Designing a helical minibinder against a Streptomyces WXG100 protein

The starting design is a 65-residue minibinder of two helices, lying along the helices of its target, a WXG100 family type VII secretion target protein from Streptomyces mirabilis. All structures and outcomes here are model predictions, with no experimental check.

Target sequence: MTAQYSMTFAQVNAVVQDLFAASRSIQEEMQKLDGDVKRLMSQWDGSAVEAYGVAQRDWNQAIATQMTTLQSAGSTLEAVAGNTLRVEQQNTAMFGGR

Starting design: DIEEKLEKAYEIRETAEELIKELEEEGDGDEEIKRRIRVLKEVLESMPAFDAAERYNEVVEELLR

The binder's first helix follows the target from T8 to M30, with binder K5 hydrogen bonding to target S25. On the second helix, binder F50 rests against target L19, I26 and Q66, binder Y56 hydrogen bonds to target D34, and binder L63 reaches target W44. Changes always refer to the binder. Each variant is built on and compared with the baseline, the best design up to that point.

I12V+F50D is strongly disfavored by the calculation, and the model cannot place the variant reliably. In the baseline, binder I12 lies against target D18 and L19. Valine shortens that side chain, while aspartate puts a charge where the F50 ring meets target L19 and I26. The charge seems the harsher change, but the two are not separated.

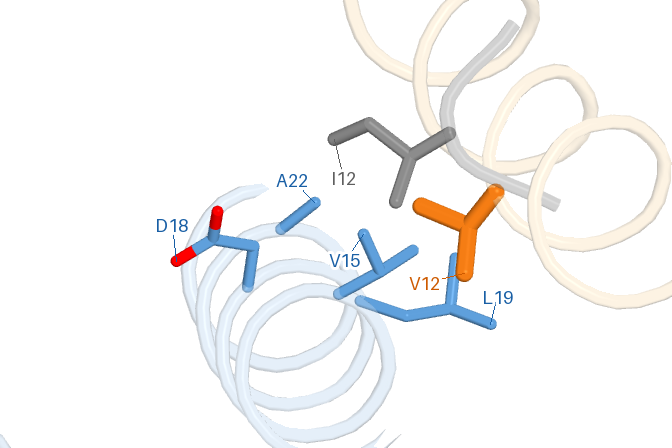
I12V laid onto the baseline pose near target V15, D18, L19 and A22, with the old side chain gray, the new one orange and target residues blue. Only one of the repeated predictions is pictured each time, with dashes for its possible hydrogen bonds; the discussion ignores those that don't recur across predictions.

L6M+E26Y+V43F is much less likely to bind, by the model, and has no dependable pose. Binder L6 originally contacts target I26, E26 grazes target Q4, and V43 grazes target T69 and A73. The new aromatic rings may not fit, although slight contacts like these say little about the room available.

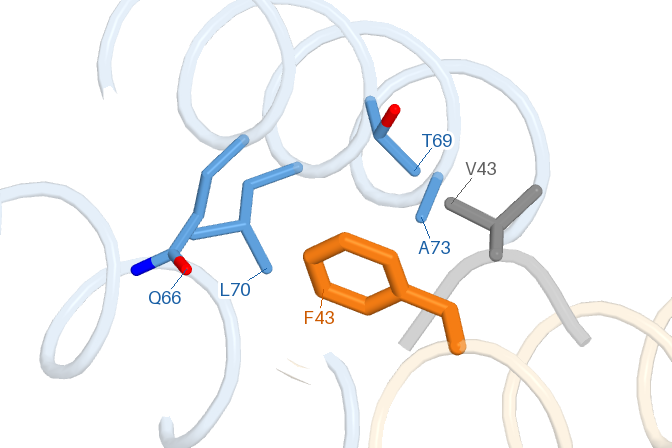
V43F with target Q66, T69, L70 and A73.

With V43T+F50S, predicted affinity decreases sharply and the pose is again uncertain. Threonine keeps the shape of binder V43 but adds a hydroxyl, and serine removes the F50 ring. Serine is uncharged, so the loss of nonpolar packing could explain the results with both F50S and F50D.

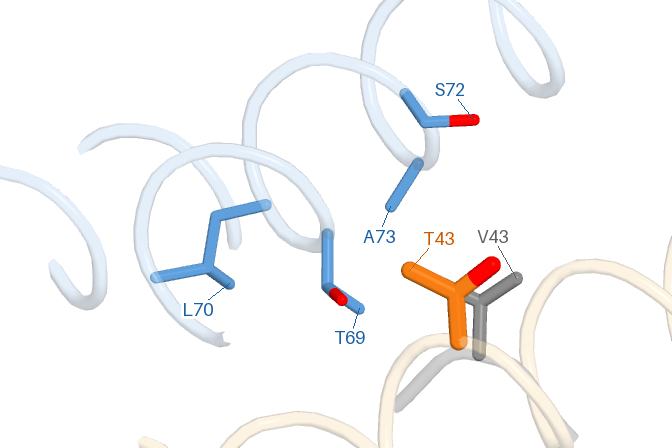
V43T laid onto the baseline pose near target T69, L70, S72 and A73.

D1R+A9E+L40A is predicted to be highly deleterious, leaving no trustworthy arrangement of the chains. Arginine might suit nearby target E29. However, glutamate brings a charge to where binder A9 skims target L19, A22 and I26, and alanine removes most of the side chain that meets target V12. Either could be costly.

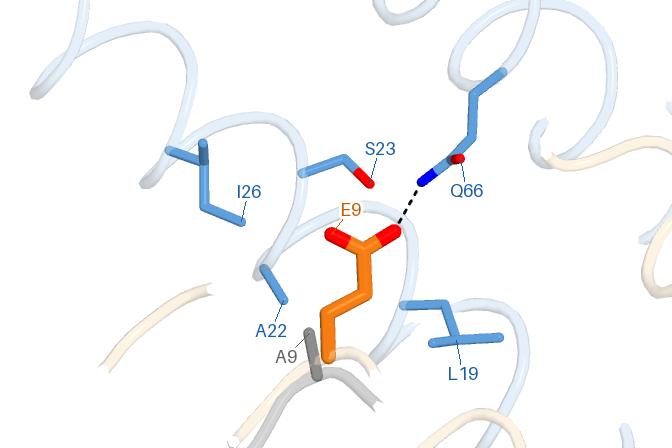
A9E with target L19, A22, S23, I26 and Q66.

L23M+L40M+A49R is predicted to destabilize the complex greatly, and no clear pose emerges. The methionines replace leucines that touch target T8 and V12. Binder A49 nestles among target W59, A62, I63 and Q66, so a long, charged arginine there is a plausible cause.

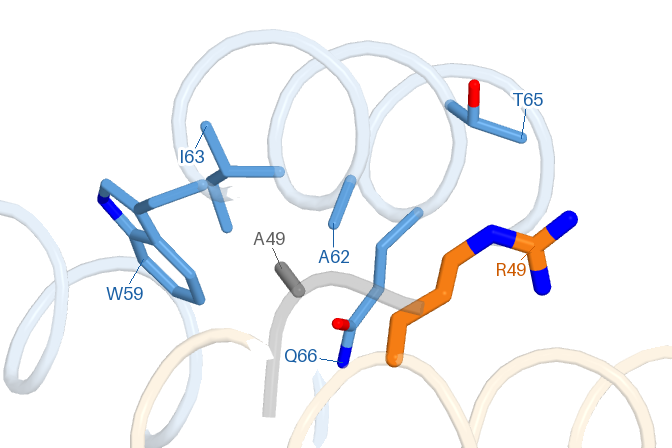
A49R with target W59, A62, I63, T65 and Q66.

R13F+R36M+S46T is favored by the calculation and becomes the baseline. All three original residues make only glancing contact. Now binder F13 lies against target L19, M36 meets target T8, F9 and V12, and T46 touches target Q66 and T69, hydrogen bonding to Q66. Nonpolar side chains probably suit these greasy patches better than arginines, though the credit belongs to the set.

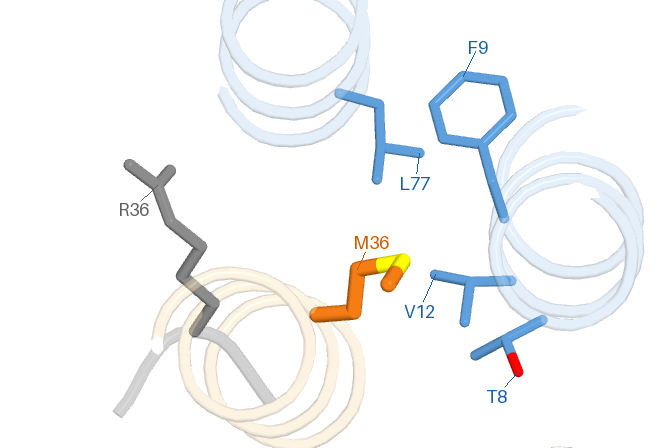
R36M with target T8, F9, V12 and L77, the old binder laid onto the new pose.

Predicted affinity increases with I2L+E26M, and both changes are carried forward. Binder L2 keeps the contacts with target E29 and M30 and adds I26. Binder M26 lies along target Q4, Y5 and T8, where glutamate only brushed Q4. Binder D30 loses its hydrogen bond to target Y5, but the wider packing at both ends of the first helix appears to outweigh that.

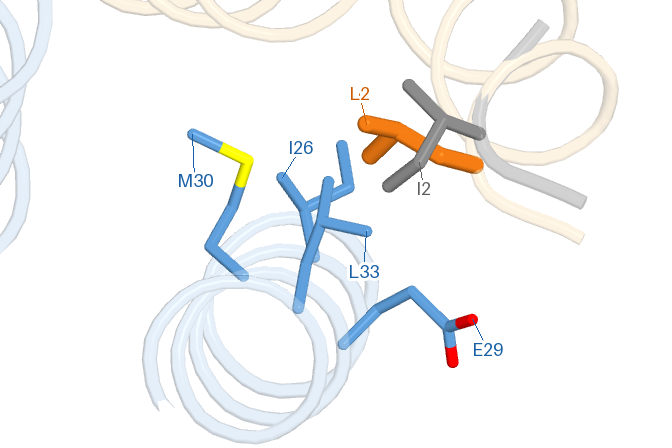
I2L with target I26, E29, M30 and L33.

M36F+Y56V is predicted to be neutral, so the baseline stands. Binder F36 keeps target F9 and V12, trading Y5 for T8 and L77. Valine at 56 retains only target M30 and A55, giving up several contacts and the hydrogen bond to D34. A gain may be offsetting a loss, but the tyrosine is evidently dispensable in this combination.

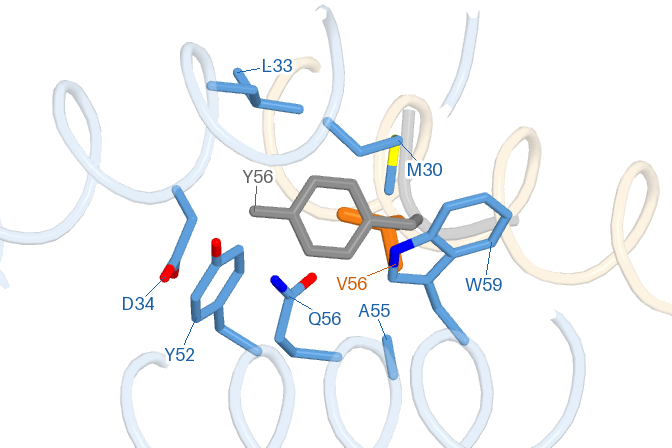
Y56V with target M30, L33, D34, Y52, A55, Q56 and W59.

A9L+R35Q+V59E is less likely to bind, by the model. Binder L9 makes fuller contact with target L19 and I26, while binder F50 loses L19, which suggests competition for space. Glutamine at 35 still touches target V80. Position 59 shifts from target A51 to A55, now presenting a charge to a nonpolar surface.

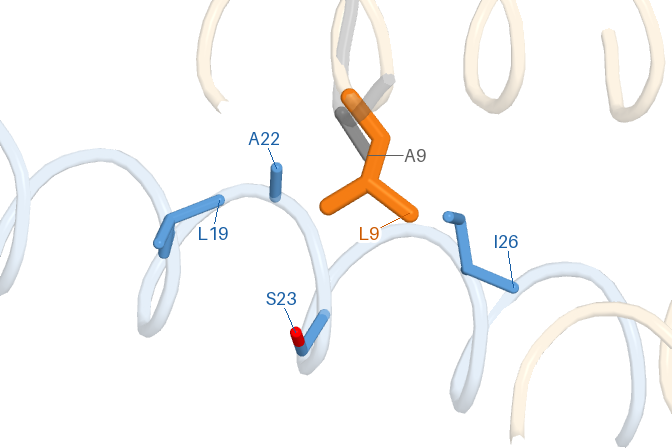
A9L with target L19, A22, S23 and I26.

E22R+A52L+L63F leaves predicted affinity about level and is not kept. Binder R22 gains contact with target T8 and a hydrogen bond to Q11, and position 52 moves from target W59 to D58. Binder F63 holds target W44 but loses A48, and binder T46 loses a hydrogen bond to target Q66. The gains and losses may cancel.

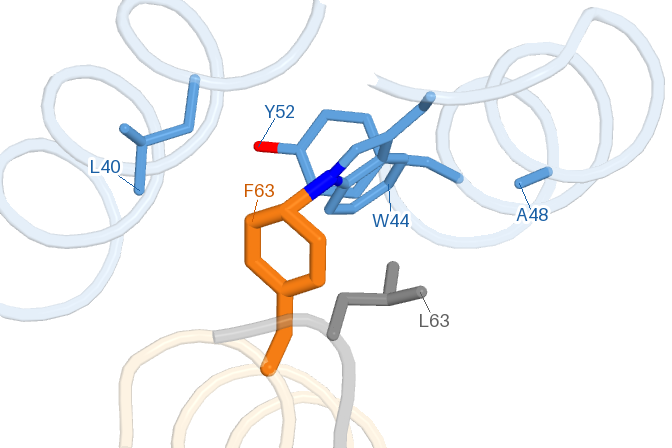
L63F with target L40, W44, A48 and Y52.

The calculation disfavors L6H+I12E. Histidine at 6 loses the leucine's contact with target I26. Glutamate at 12 still reaches target V15, D18 and L19, but its negative charge now sits close to that of D18. Both positions probably suit nonpolar side chains better. Farther off, binder Y56 loses its hydrogen bond to target D34.

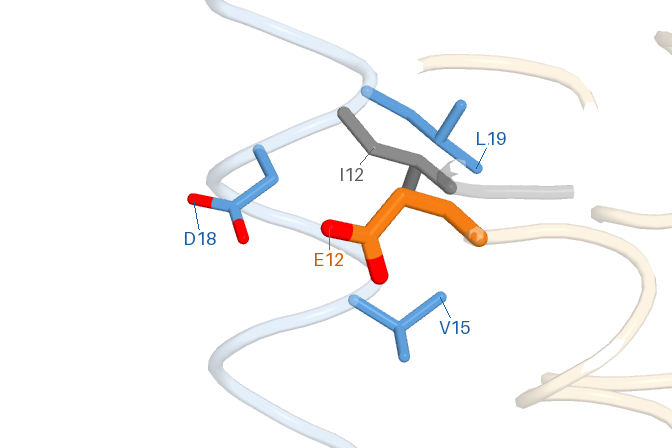
I12E with target V15, D18 and L19.

E22A+E32A+Y56F is predicted to destabilize the complex. Binder A22 has no lasting target contact, and A32 touches target Y5 instead of packing against V80 and hydrogen bonding to N83. Binder F56 preserves the ring's packing but lacks the hydroxyl that bonds to target D34. The lost polar contacts are a likely cost.

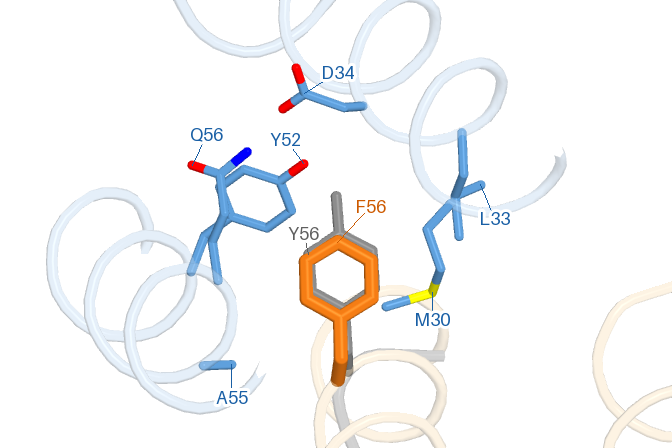
Y56F with target M30, L33, D34, Y52, A55 and Q56.

Predicted affinity decreases for T46P+Y56F+N57L. Proline at 46 loses both backbone and side-chain hydrogen bonding to target Q66 and may distort the helix. Binder F56 again keeps its packing without the bond to target D34, and L57 only skims target L33, as asparagine did. Y56F is not tested alone, so its share is unclear.

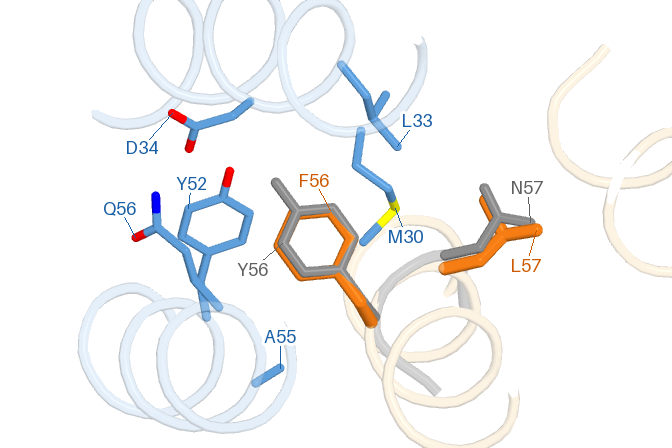
Y56F and N57L with target M30, L33, D34, Y52, A55 and Q56.

I12V+L19F is predicted to be deleterious. The shorter valine keeps target D18 and L19 but no longer reaches V15. Binder F19 keeps target Q11 and swaps V12 for V15. Binder T15 also loses target V15, and binder M26 loses target Y5, suggesting that the first helix sits less snugly.

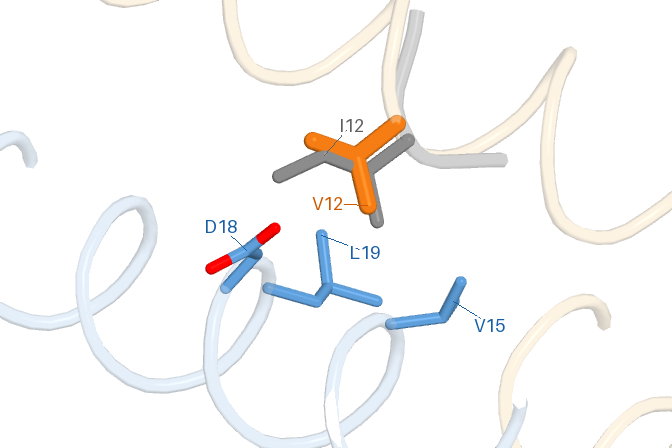
I12V with target V15, D18 and L19.

L6I+L63M is more likely to bind, by the model, and becomes the baseline. Isoleucine at 6 maintains the contact with target I26. Binder M63 keeps target W44 and A48 and adds V37 and Y52, perhaps because a flexible chain fits this hydrophobic cluster better than leucine or phenylalanine. The contacts point toward L63M, but neither change is isolated.

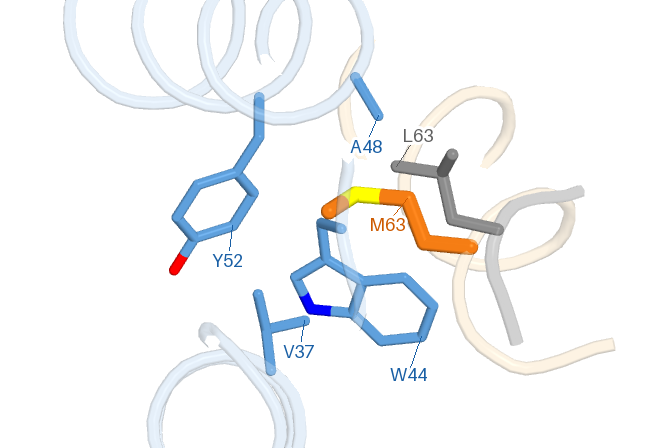
L6I's partner change, L63M, with target V37, W44, A48 and Y52.

E14D+M47I is predicted to be neutral and is set aside. Neither binder position holds a steady target contact before or after, which fits the result. Binder T46 loses its hydrogen bond to target Q66 with no evident penalty.

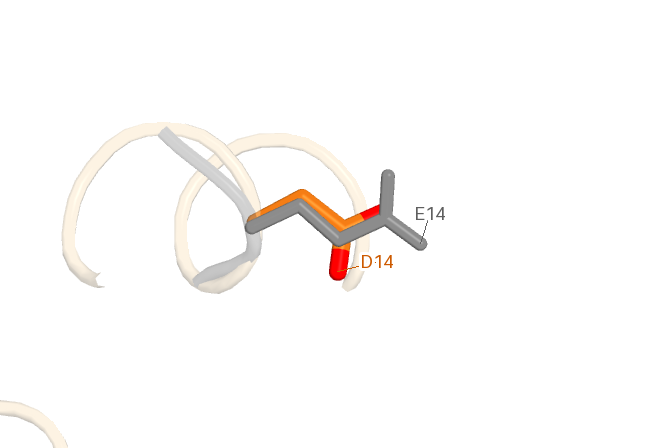
E14D, with no target residue close enough to be drawn.

The calculation rates A16M+A52L+V59I about equal to the baseline, which stays. Binder M16 reaches target V15, V16 and L19, where alanine only grazed V15. Binder L52 keeps target D58 but loses W59, and I59 meets target A51 and Y52 just as valine did. Added contact alone does not ensure a predicted gain.

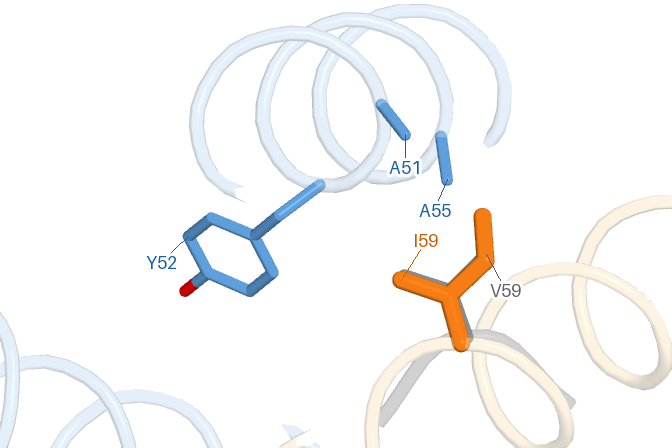
V59I with target A51, Y52 and A55.

L2R+M26H+R35Y is much less likely to bind, by the model. Binder R2 stays beside the oppositely charged target E29 but exchanges I26 for L33. Histidine at 26 loses the methionine's contacts with target Q4, Y5 and T8, while Y35 still touches target V80. Undoing the nonpolar packing at 2 and 26 is the likeliest explanation.

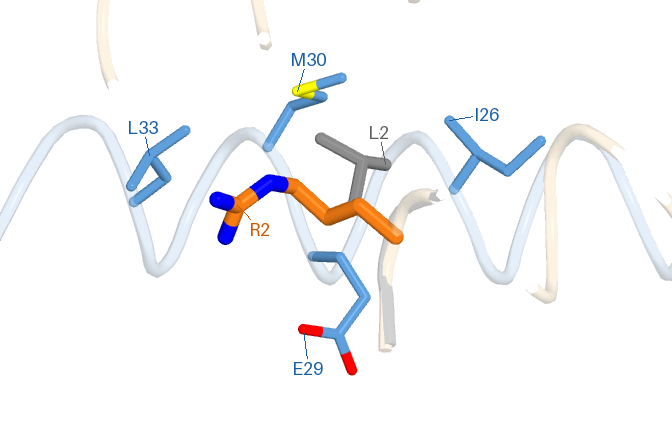
L2R with target I26, E29, M30 and L33.

V39M+F50S+Y56I is predicted to destabilize the complex severely. Binder M39 keeps the valine's contacts with target A73, T76 and L77. Serine at 50 loses target L19, I26 and Q66, and I56 loses hydrogen bonding to target M30 and D34. Since valine at 56 was tolerated in another combination, F50S is the stronger suspect.

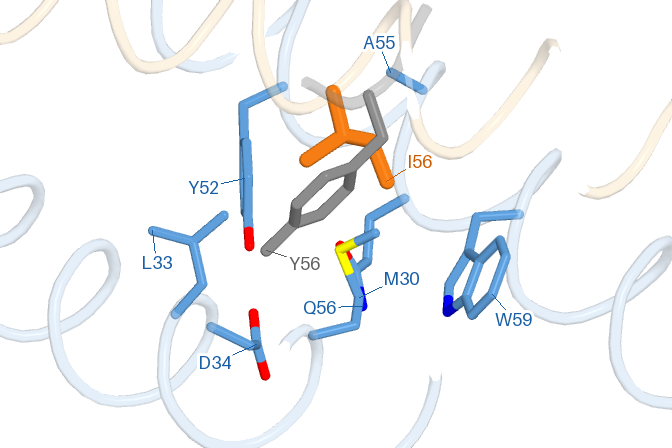
Y56I with target M30, L33, D34, Y52, A55, Q56 and W59.

The best design overall carries I2L+L6I+R13F+E26M+R36M+S46T+L63M. The calculation strongly favors it over the start and models its interface with confidence.

Final design: DLEEKIEKAYEIFETAEELIKELEEMGDGDEEIKRMIRVLKEVLETMPAFDAAERYNEVVEEMLR

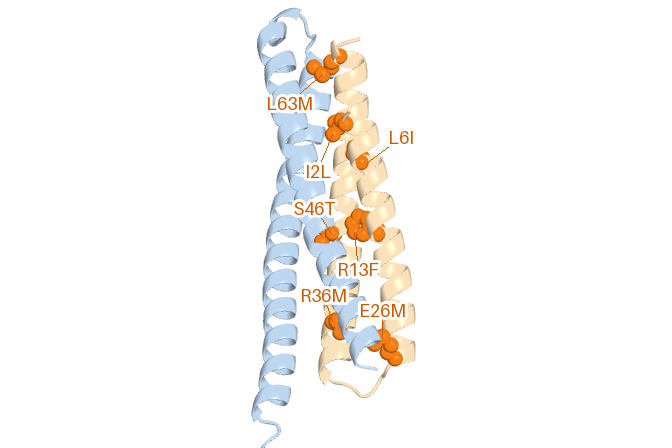
The final complex, with the target pale blue, the binder pale orange and side chains that differ from the start as orange spheres.

The predictions favor a binder that covers this target's long nonpolar surface from end to end, although every preference is inferred from combined changes. In the middle, they favor phenylalanine at binder position 50, against target L19, I26 and Q66; every variant replacing it fares far worse. Nearby they favor aliphatic residues at binder 2, 6 and 12, phenylalanine at 13, and small alanines at 9 and 49.

At one end, the favored binder has methionines at 26 and 36 and leucines at 19 and 40 to cover the target from Q4 to V12. At the other, it has methionine at 63 among target V37, W44, A48 and Y52. Binder E32, T46 and Y56 supply hydrogen bonds to target N83, Q66 and D34 and are reasonable to retain, though each bond is lost in some variant, and those of T46 and Y56 without a net penalty.

The predictions argue against charged or small polar residues on the nonpolar patches, an acid at binder 12 beside target D18, proline at 46, and rings at 26. Binder positions 14, 47 and 52 appear tolerant of the substitutions tried, with little to gain from them.